Minibinder design against a Pseudomonadota FAD-binding oxidoreductase

Target sequence: MMMRILLAIGLAGFFVPSNANSLQKLAPFSTDGCSLFPNGTPEKPNLWLHCCKAHDLDYWQGGTRAQRLLSDLKLQQCVADTGQAEIAILMFNGVRVGGSPALPTPFRWGYGWPFSKKYGELTAIERYQIKQLFPAKYLVQ

Starting binder sequence: MSEELEREFEESFERFIEILLREESIDEVMAFLQRVADDPSAAGGPLLRRIARKMARRLRRRRR

In silico complex, binder last:
């Protein structure tokens, strides 16, 4: 939905109240694969693309600081399972630094939510939104 | 993006290329870097394309 930011210019123009209310709205899931990093090797250009997409699904949902660490460790293991243990370590270190919810990027922890949402246990309402917007192809039995 | 975060990404990409060079020919890695540099649709955006061009130039000099 288009924002009406222009209408807010006249009063305290630095506020963007559309996402400042008590109920934060989850955006639909999207992924570009590995953010600012290749999806594979020259010979296998998508070798660990699936690892990055799974990691993005976790990052879209957000949650606690501990849950982010578990997600990053899953990324490392997934990439290592492709036979690329050194690259896996490199990618783990990269997301520890670049994935902080304090960084206003489209690939930050909790990127499905407004930037004001940092770390925290997902509430029942937030988990309901996640369930409603969860991409069908990731509901594998 | 902060200058510190960009530096971390550049350093990470440089280490990735050095890992590839241990198992891939320098010509293959250079071709890969050029493909990354030339693909406007790549997920890395302008930053990754700039870094890839820088690394490709550096490898060309090392081949001499």
């Amino acid at each position: 939905m288009m924002m009406r930011i222009l209408l807010a210019i006249g009063l305290a123009g630095f506020f963007v109240p559309s996402n400042a209310n008590s109920l934060q709205k989850l955006a639909p899931f999207s992924t570009d694969g590995c953010s600012l990093f290749p999806n594979g090797t020259p010979e296998k250009p998508n070798l660990w693309l699936h690892c990055c997409k799974a990691h993005d699904l976790d990052y879209w949902q957000g949650g606690t600081r501990a849950q982010r660490l578990l997600s990053d460790l899953k990324l490392q293991q997934c990439v290592a399972d492709t036979g690329q243990a050194e690259i896996a370590i490199l990618m783990f270190n990269g997301v520890r630094v670049g994935g902080s919810p304090a960084l206003p990027t489209p690939f930050r922890w909790g990127y499905g939510w407004p930037f004001s949402k940092k770390y925290g246990e997902l509430t029942a309402i937030e988990r309901y939104q996640i369930k409603q917007l969860f991409p069908a192809k990731y509901l594998v039995q | 993006m902060s200058e510190e975060l960009e530096r971390e990404f550049e350093e990470s990409f440089e280490r990735f290329i050095e890992i590839l060079l241990r198992e891939e020919s320098i010509d293959e890695v250079m071709a890969f870097l050029q493909r990354v540099a030339d693909d406007p649709s790549a997920a890395g955006g302008p930053l990754l394309r700039r870094i890839a061009r820088k690394m490709a130039r550096r490898l060309r000099r090392r081949r001499r």

All structures and mutation effects described here are computed predictions, not measurements.

Design 1. E8Y, R15K and L20Q alter the binder's first helix, and F32Q its second. The parent, here the starting sequence, has no reliable placement on the target, so the old residues have no assignable contacts. Predicted affinity for this variant goes down. Its placement is also uncertain, leaving no structural explanation.

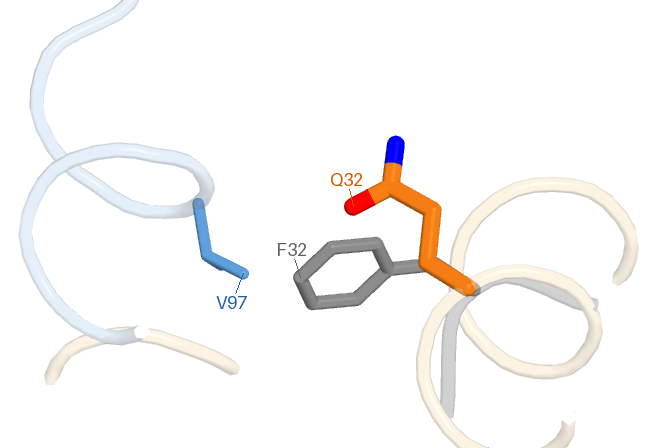
F32Q near target Val97, with the parent overlaid on the new pose, the old side chain in gray, the new in orange and the target in blue. Here and below, any dashes link polar atoms that lie close in one sampled model; the discussion ignores those that don't recur across predictions.

Design 2. F9W, S12M and R15Y enlarge or reshape first-helix side chains, while F32V shrinks one in the second helix. None has a known partner in the parent. Following these mutations, the target is expected to be bound less well. Again no dependable interface forms.

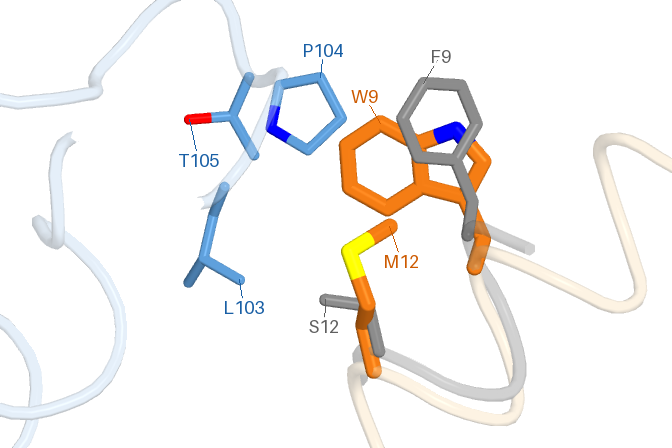
F9W and S12M near target Leu103, Pro104 and Thr105, with the parent overlaid on the new pose.

Design 3. F32D alone exchanges the binder's aromatic ring, whose contacts are undetermined, for a short acid. The change hurts predicted binding. The pose remains unresolved, though a charge here might disturb hydrophobic packing.

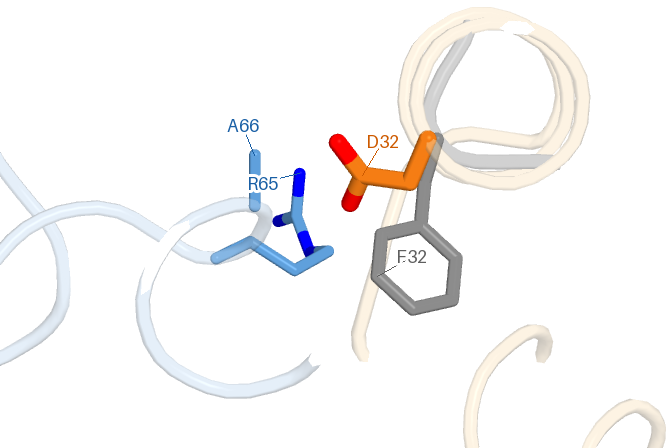
F32D near target Arg65 and Ala66, with the parent overlaid on the new pose.

Design 4. F9N, F16L, F32M and L48V span all three binder helices, still without defined contacts. Modeled together, they appear to impair binding. The binder again finds no clear site, and the loss cannot be assigned to one mutation.

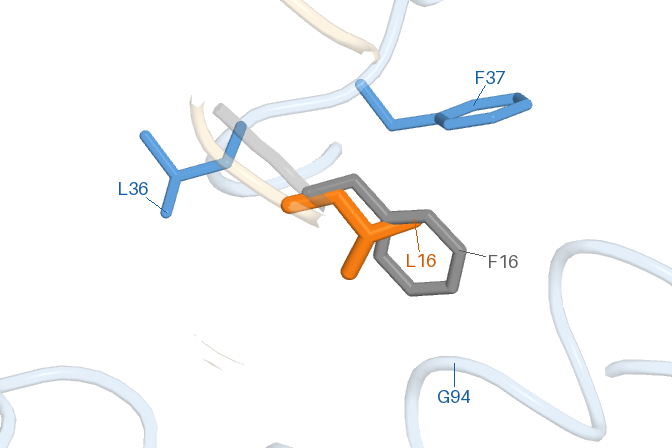
F16L near target Leu36, Phe37 and Gly94, with the parent overlaid on the new pose.

Design 5. F32V, now by itself, replaces the same ring with a small branched side chain. Predicted affinity is lower than the parent's, with no trustworthy pose. Since both Asp and Val lose, hydrophobicity alone seems insufficient at binder position 32, and size or shape may matter.

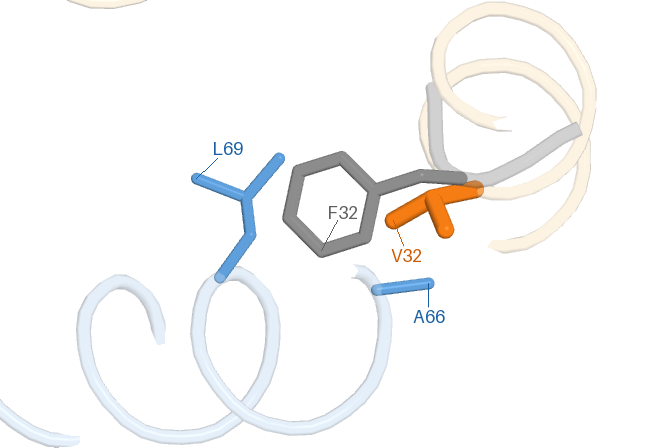
F32V near target Ala66 and Leu69, with the parent overlaid on the new pose.

Design 6. E8F replaces a first-helix acid that has no established partner. The variant's predicted binding far outperforms the parent's. The binder now has a defined pose, with Phe8 against Gly94 and Val97 on a target helix. Glycine's lack of a side chain probably leaves room for a flat ring, while valine offers a nonpolar edge that would suit glutamate poorly. This design becomes the parent.

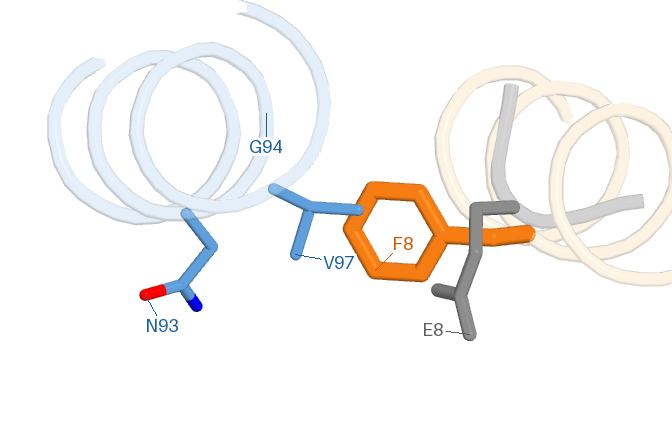
E8F beside target Asn93, Gly94 and Val97.

Design 7. F8W enlarges the binder ring resting on target Gly94 and Val97. Predicted affinity drops sharply. Trp8 keeps those partners and also reaches target Asn93, so lost contacts do not explain the result. The indole may be too bulky to let the helices sit closely. Phe8 stays.

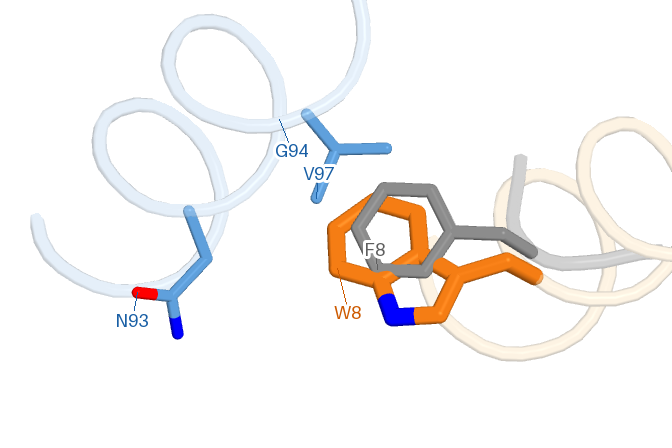
F8W beside target Asn93, Gly94 and Val97.

Design 8. E24Y changes a binder loop residue whose negative charge lies close to target Glu43. Following E24Y, the target is predicted to be bound better than by the parent. Tyr24 lies along target Thr41, Pro42 and Glu43, and binder Phe32 gains contact with target Gly40. The likely benefit combines relief of repulsion with a ring that covers the proline-containing loop. The new parent carries E8F and E24Y.

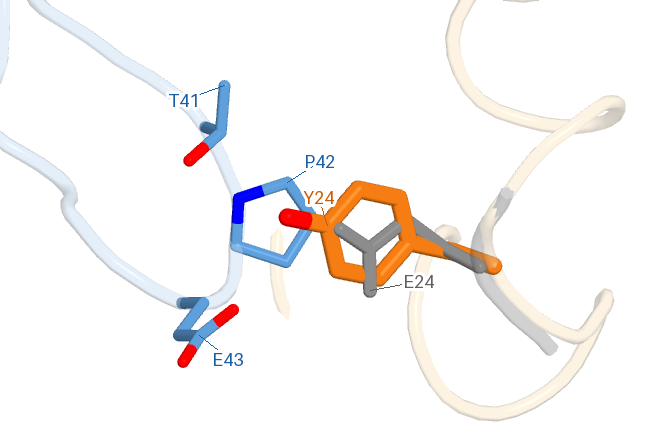
E24Y beside target Thr41, Pro42 and Glu43.

Design 9. G45R adds a long, charged side chain at a binder loop position with no consistent target contact. The change is about neutral for predicted binding. Arg45 meets target Ser35 and Pro106. Binder Ser12 and Val36 engage target Phe37 and Pro38, respectively, while binder Ala43 leaves target Asp32. These shifts may offset one another, and the parent is retained.

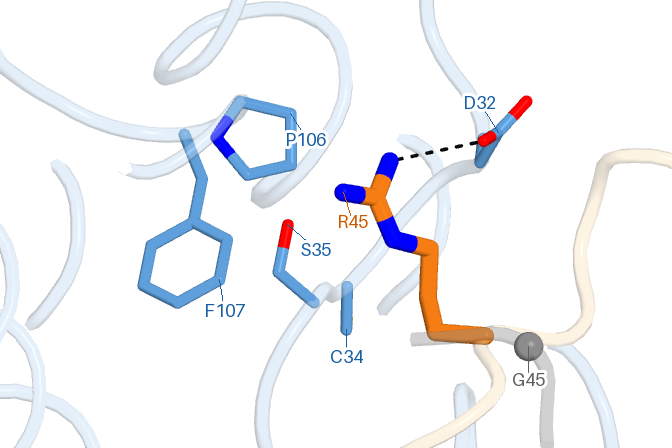
G45R among target Asp32, Cys34, Ser35, Pro106 and Phe107.

Design 10. L47I moves the branch point of a third-helix side chain that touches target Leu36. In the model, it appears to leave binding essentially unaffected. Ile47 keeps the same partner, suggesting that either aliphatic shape serves. Leu47 remains.

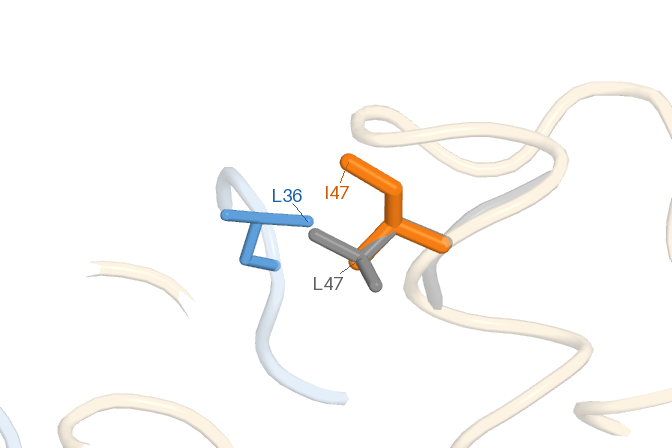
L47I beside target Leu36.

Design 11. L5A, S12I, F32Y and G44S come together. In the parent, Leu5 contacts target Leu103, Ser12 grazes target Phe37 and Leu90, Phe32 covers target Pro38 and Gly40 through Pro42, and Gly44 brushes target Leu36. Predicted affinity is lower than the parent's. Ile12 fits against target Phe37, Leu90 and Gly94, while Tyr32 and Ser44 hydrogen-bond to the target backbone at Gly40 and Leu36, respectively. However, Ala5 loses its target contact and binder Tyr24 leaves target Thr41. The lost packing may outweigh the additions, which are not kept.

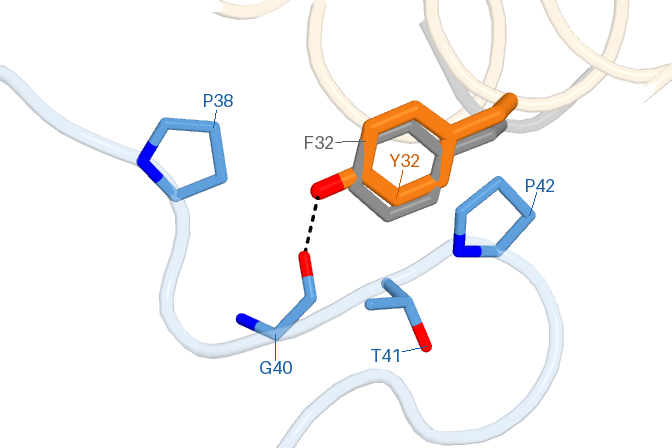
F32Y beside target Pro38, Gly40, Thr41 and Pro42.

Design 12. F13M, R15K, F16M and I19V all lie in the first helix. On the target, the parent's Phe13 touches Pro38, its Arg15 touches Leu90, its Phe16 touches Phe37, Pro38, Trp48 and Ile87, and its Ile19 touches Glu86 and Ile87. The variant's predicted binding parallels the parent's. The replacements keep their partners, except that Met16 loses target Phe37. Binder Ser12 picks up that residue, and binder Phe9 reaches target Gly98. This face seems to tolerate conservative changes, but the parent stands.

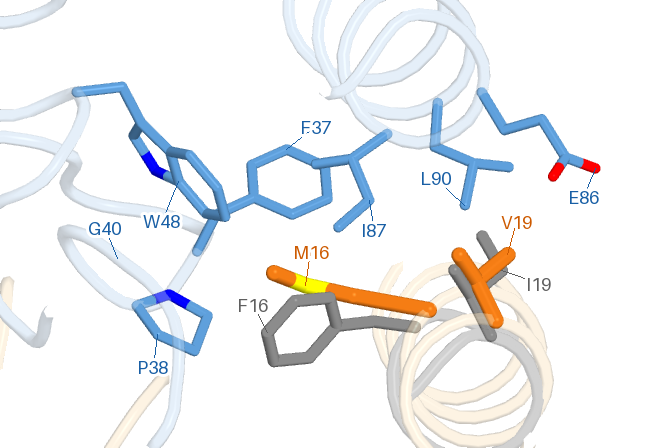
F16M and I19V among target Phe37, Pro38, Trp48, Glu86, Ile87 and Leu90.

Design 13. S12I, F32Y and G44S return, at the positions facing target Phe37, Leu90, Leu36 and the Pro38–Pro42 stretch. They are joined by M55Q, at a third-helix position without lasting target contact. Predicted affinity stays about the same. Ile12 contacts target Phe37 and Tyr32 again bonds to the target's Gly40 backbone, but Ser44 and Gln55 make no stable contact, and binder Tyr24 again loses target Thr41. Comparison with design 11 suggests that Leu5 is useful, although position 55 also differs. The parent is unchanged.

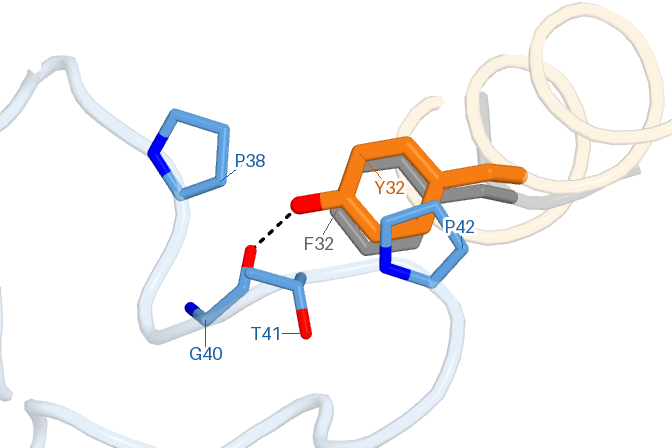
F32Y with target Pro38, Gly40, Thr41 and Pro42.

Design 14. Y24D substitutes an acid for the binder ring lying on target Thr41, Pro42 and Glu43. Following Y24D, the target is expected to be bound worse than by the parent. The ring's packing disappears, binder Asp24 and Glu28 both sit near target Glu43, and binder Phe32 loses target Gly40. New contacts from binder Phe8 and Phe9 to target Asn93 and Gly94 apparently cannot compensate. Both acids tested at position 24 trail tyrosine, consistent with charge repulsion and poorer coverage. Tyr24 stays.

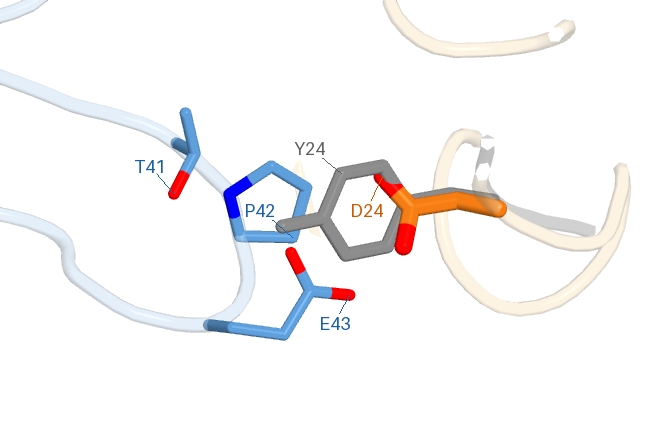
Y24D beside target Thr41, Pro42 and Glu43.

Design 15. S12I, R15H and F16A alter the first helix, and L48Q the third. Beforehand, Ser12 skims target Phe37 and Leu90, Arg15 contacts target Leu90, Phe16 spans target Phe37, Pro38, Trp48 and Ile87, and Leu48 rests on target Leu36 and Phe37. The combination helps predicted binding. Ile12 now meets target Phe37, Leu90 and Gly94, His15 keeps target Leu90, and Ala16 retains only target Phe37. Gln48 makes a main-chain hydrogen bond with target Ser35 and also bonds to target Asn39 and the Phe37 backbone. Binder Phe13 gains target Leu36 and Phe37, and Phe9 gains target Gly98, while binder Ala43 loses target Asp32. Shifting bulk from position 16 to 12 may seat the helix better while glutamine satisfies the loop's polar groups, but no mutation is isolated. All four enter the parent.

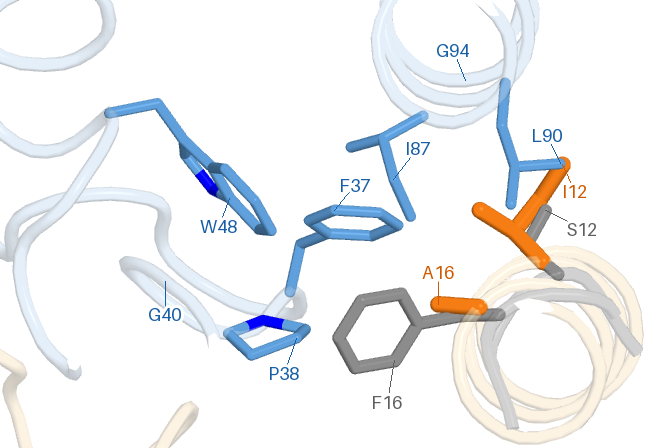
F16A and S12I among target Phe37, Pro38, Trp48, Ile87, Leu90 and Gly94.

Design 16. F13L, F32Y, A43P and Q48L are combined. In the parent, Phe13 covers target Leu36 through Pro38, Phe32 lies along the target loop from Pro38 to Pro45, Ala43 touches target Leu49, and Gln48 hydrogen-bonds to target Ser35, Phe37 and Asn39. As modeled, the set appears to impair binding severely. Leu13 keeps only target Pro38, Leu48 trades the hydrogen bonds for contact with target Leu36, and Pro43 meets target Asp32 and Gly33. Binder Leu47 and Ile51 lose target Phe107 and Leu36, respectively. Tyr32 adds bonds to the target backbone at Gly40 and Pro45, and binder Met1 reaches target Phe107, yet the weakened hold around target Leu36 plausibly dominates. The mutations are dropped.

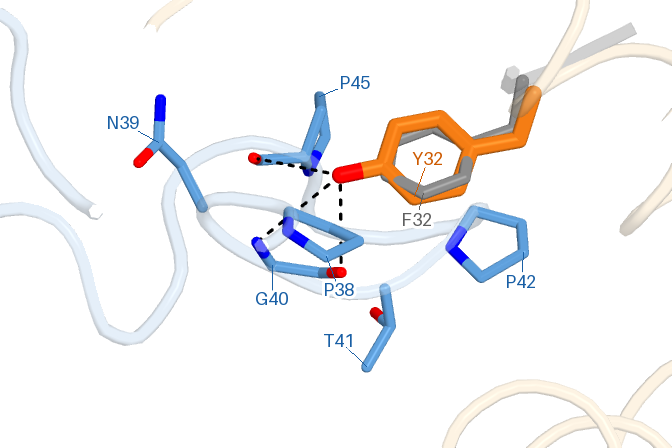
F32Y beside target Pro38 through Pro42 and Pro45.

The best design overall is design 15, carrying E8F, S12I, R15H, F16A, E24Y and L48Q. It has a confidently modeled interface and far better predicted binding than the start.

Final binder sequence: MSEELERFFEEIFEHAIEILLREYSIDEVMAFLQRVADDPSAAGGPLQRRIARKMARRLRRRRR

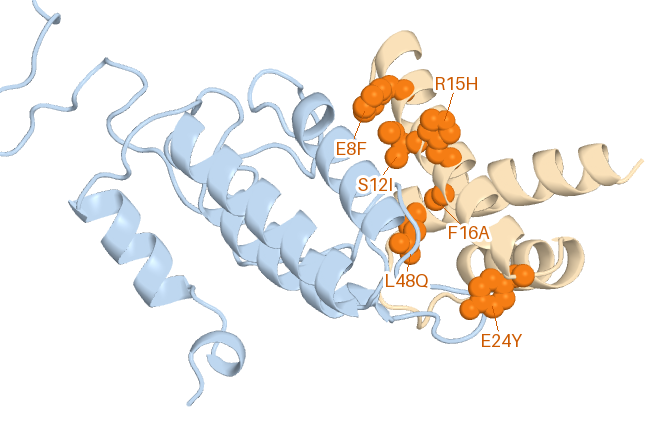
The final complex, with the target in pale blue, the binder in pale orange and side chains that differ from the start as orange spheres.

The predictions favor a largely nonpolar first helix against this target. The clearest preference is phenylalanine at binder position 8, over target Gly94 and Val97. Binder Leu5, Phe9, Ile12 and Phe13 extend that surface across target Leu103, Phe107, Leu90, Leu36 and Phe37, and binder Arg22 forms a salt bridge with target Glu86. Along the target's Pro38–Pro45 stretch, the predictions favor rings, namely binder Tyr24 and Phe32. In the third helix, they support Leu or Ile at 47 and hydrogen-bonding Gln at 48, although the evidence for Gln48, as for Ile12, His15 and Ala16, comes only from combined mutations. They disfavor tryptophan or glutamate at binder position 8, acids at 24 near target Glu43, Asp or Val at 32, and combinations that give up packing on target Leu103 or Leu36.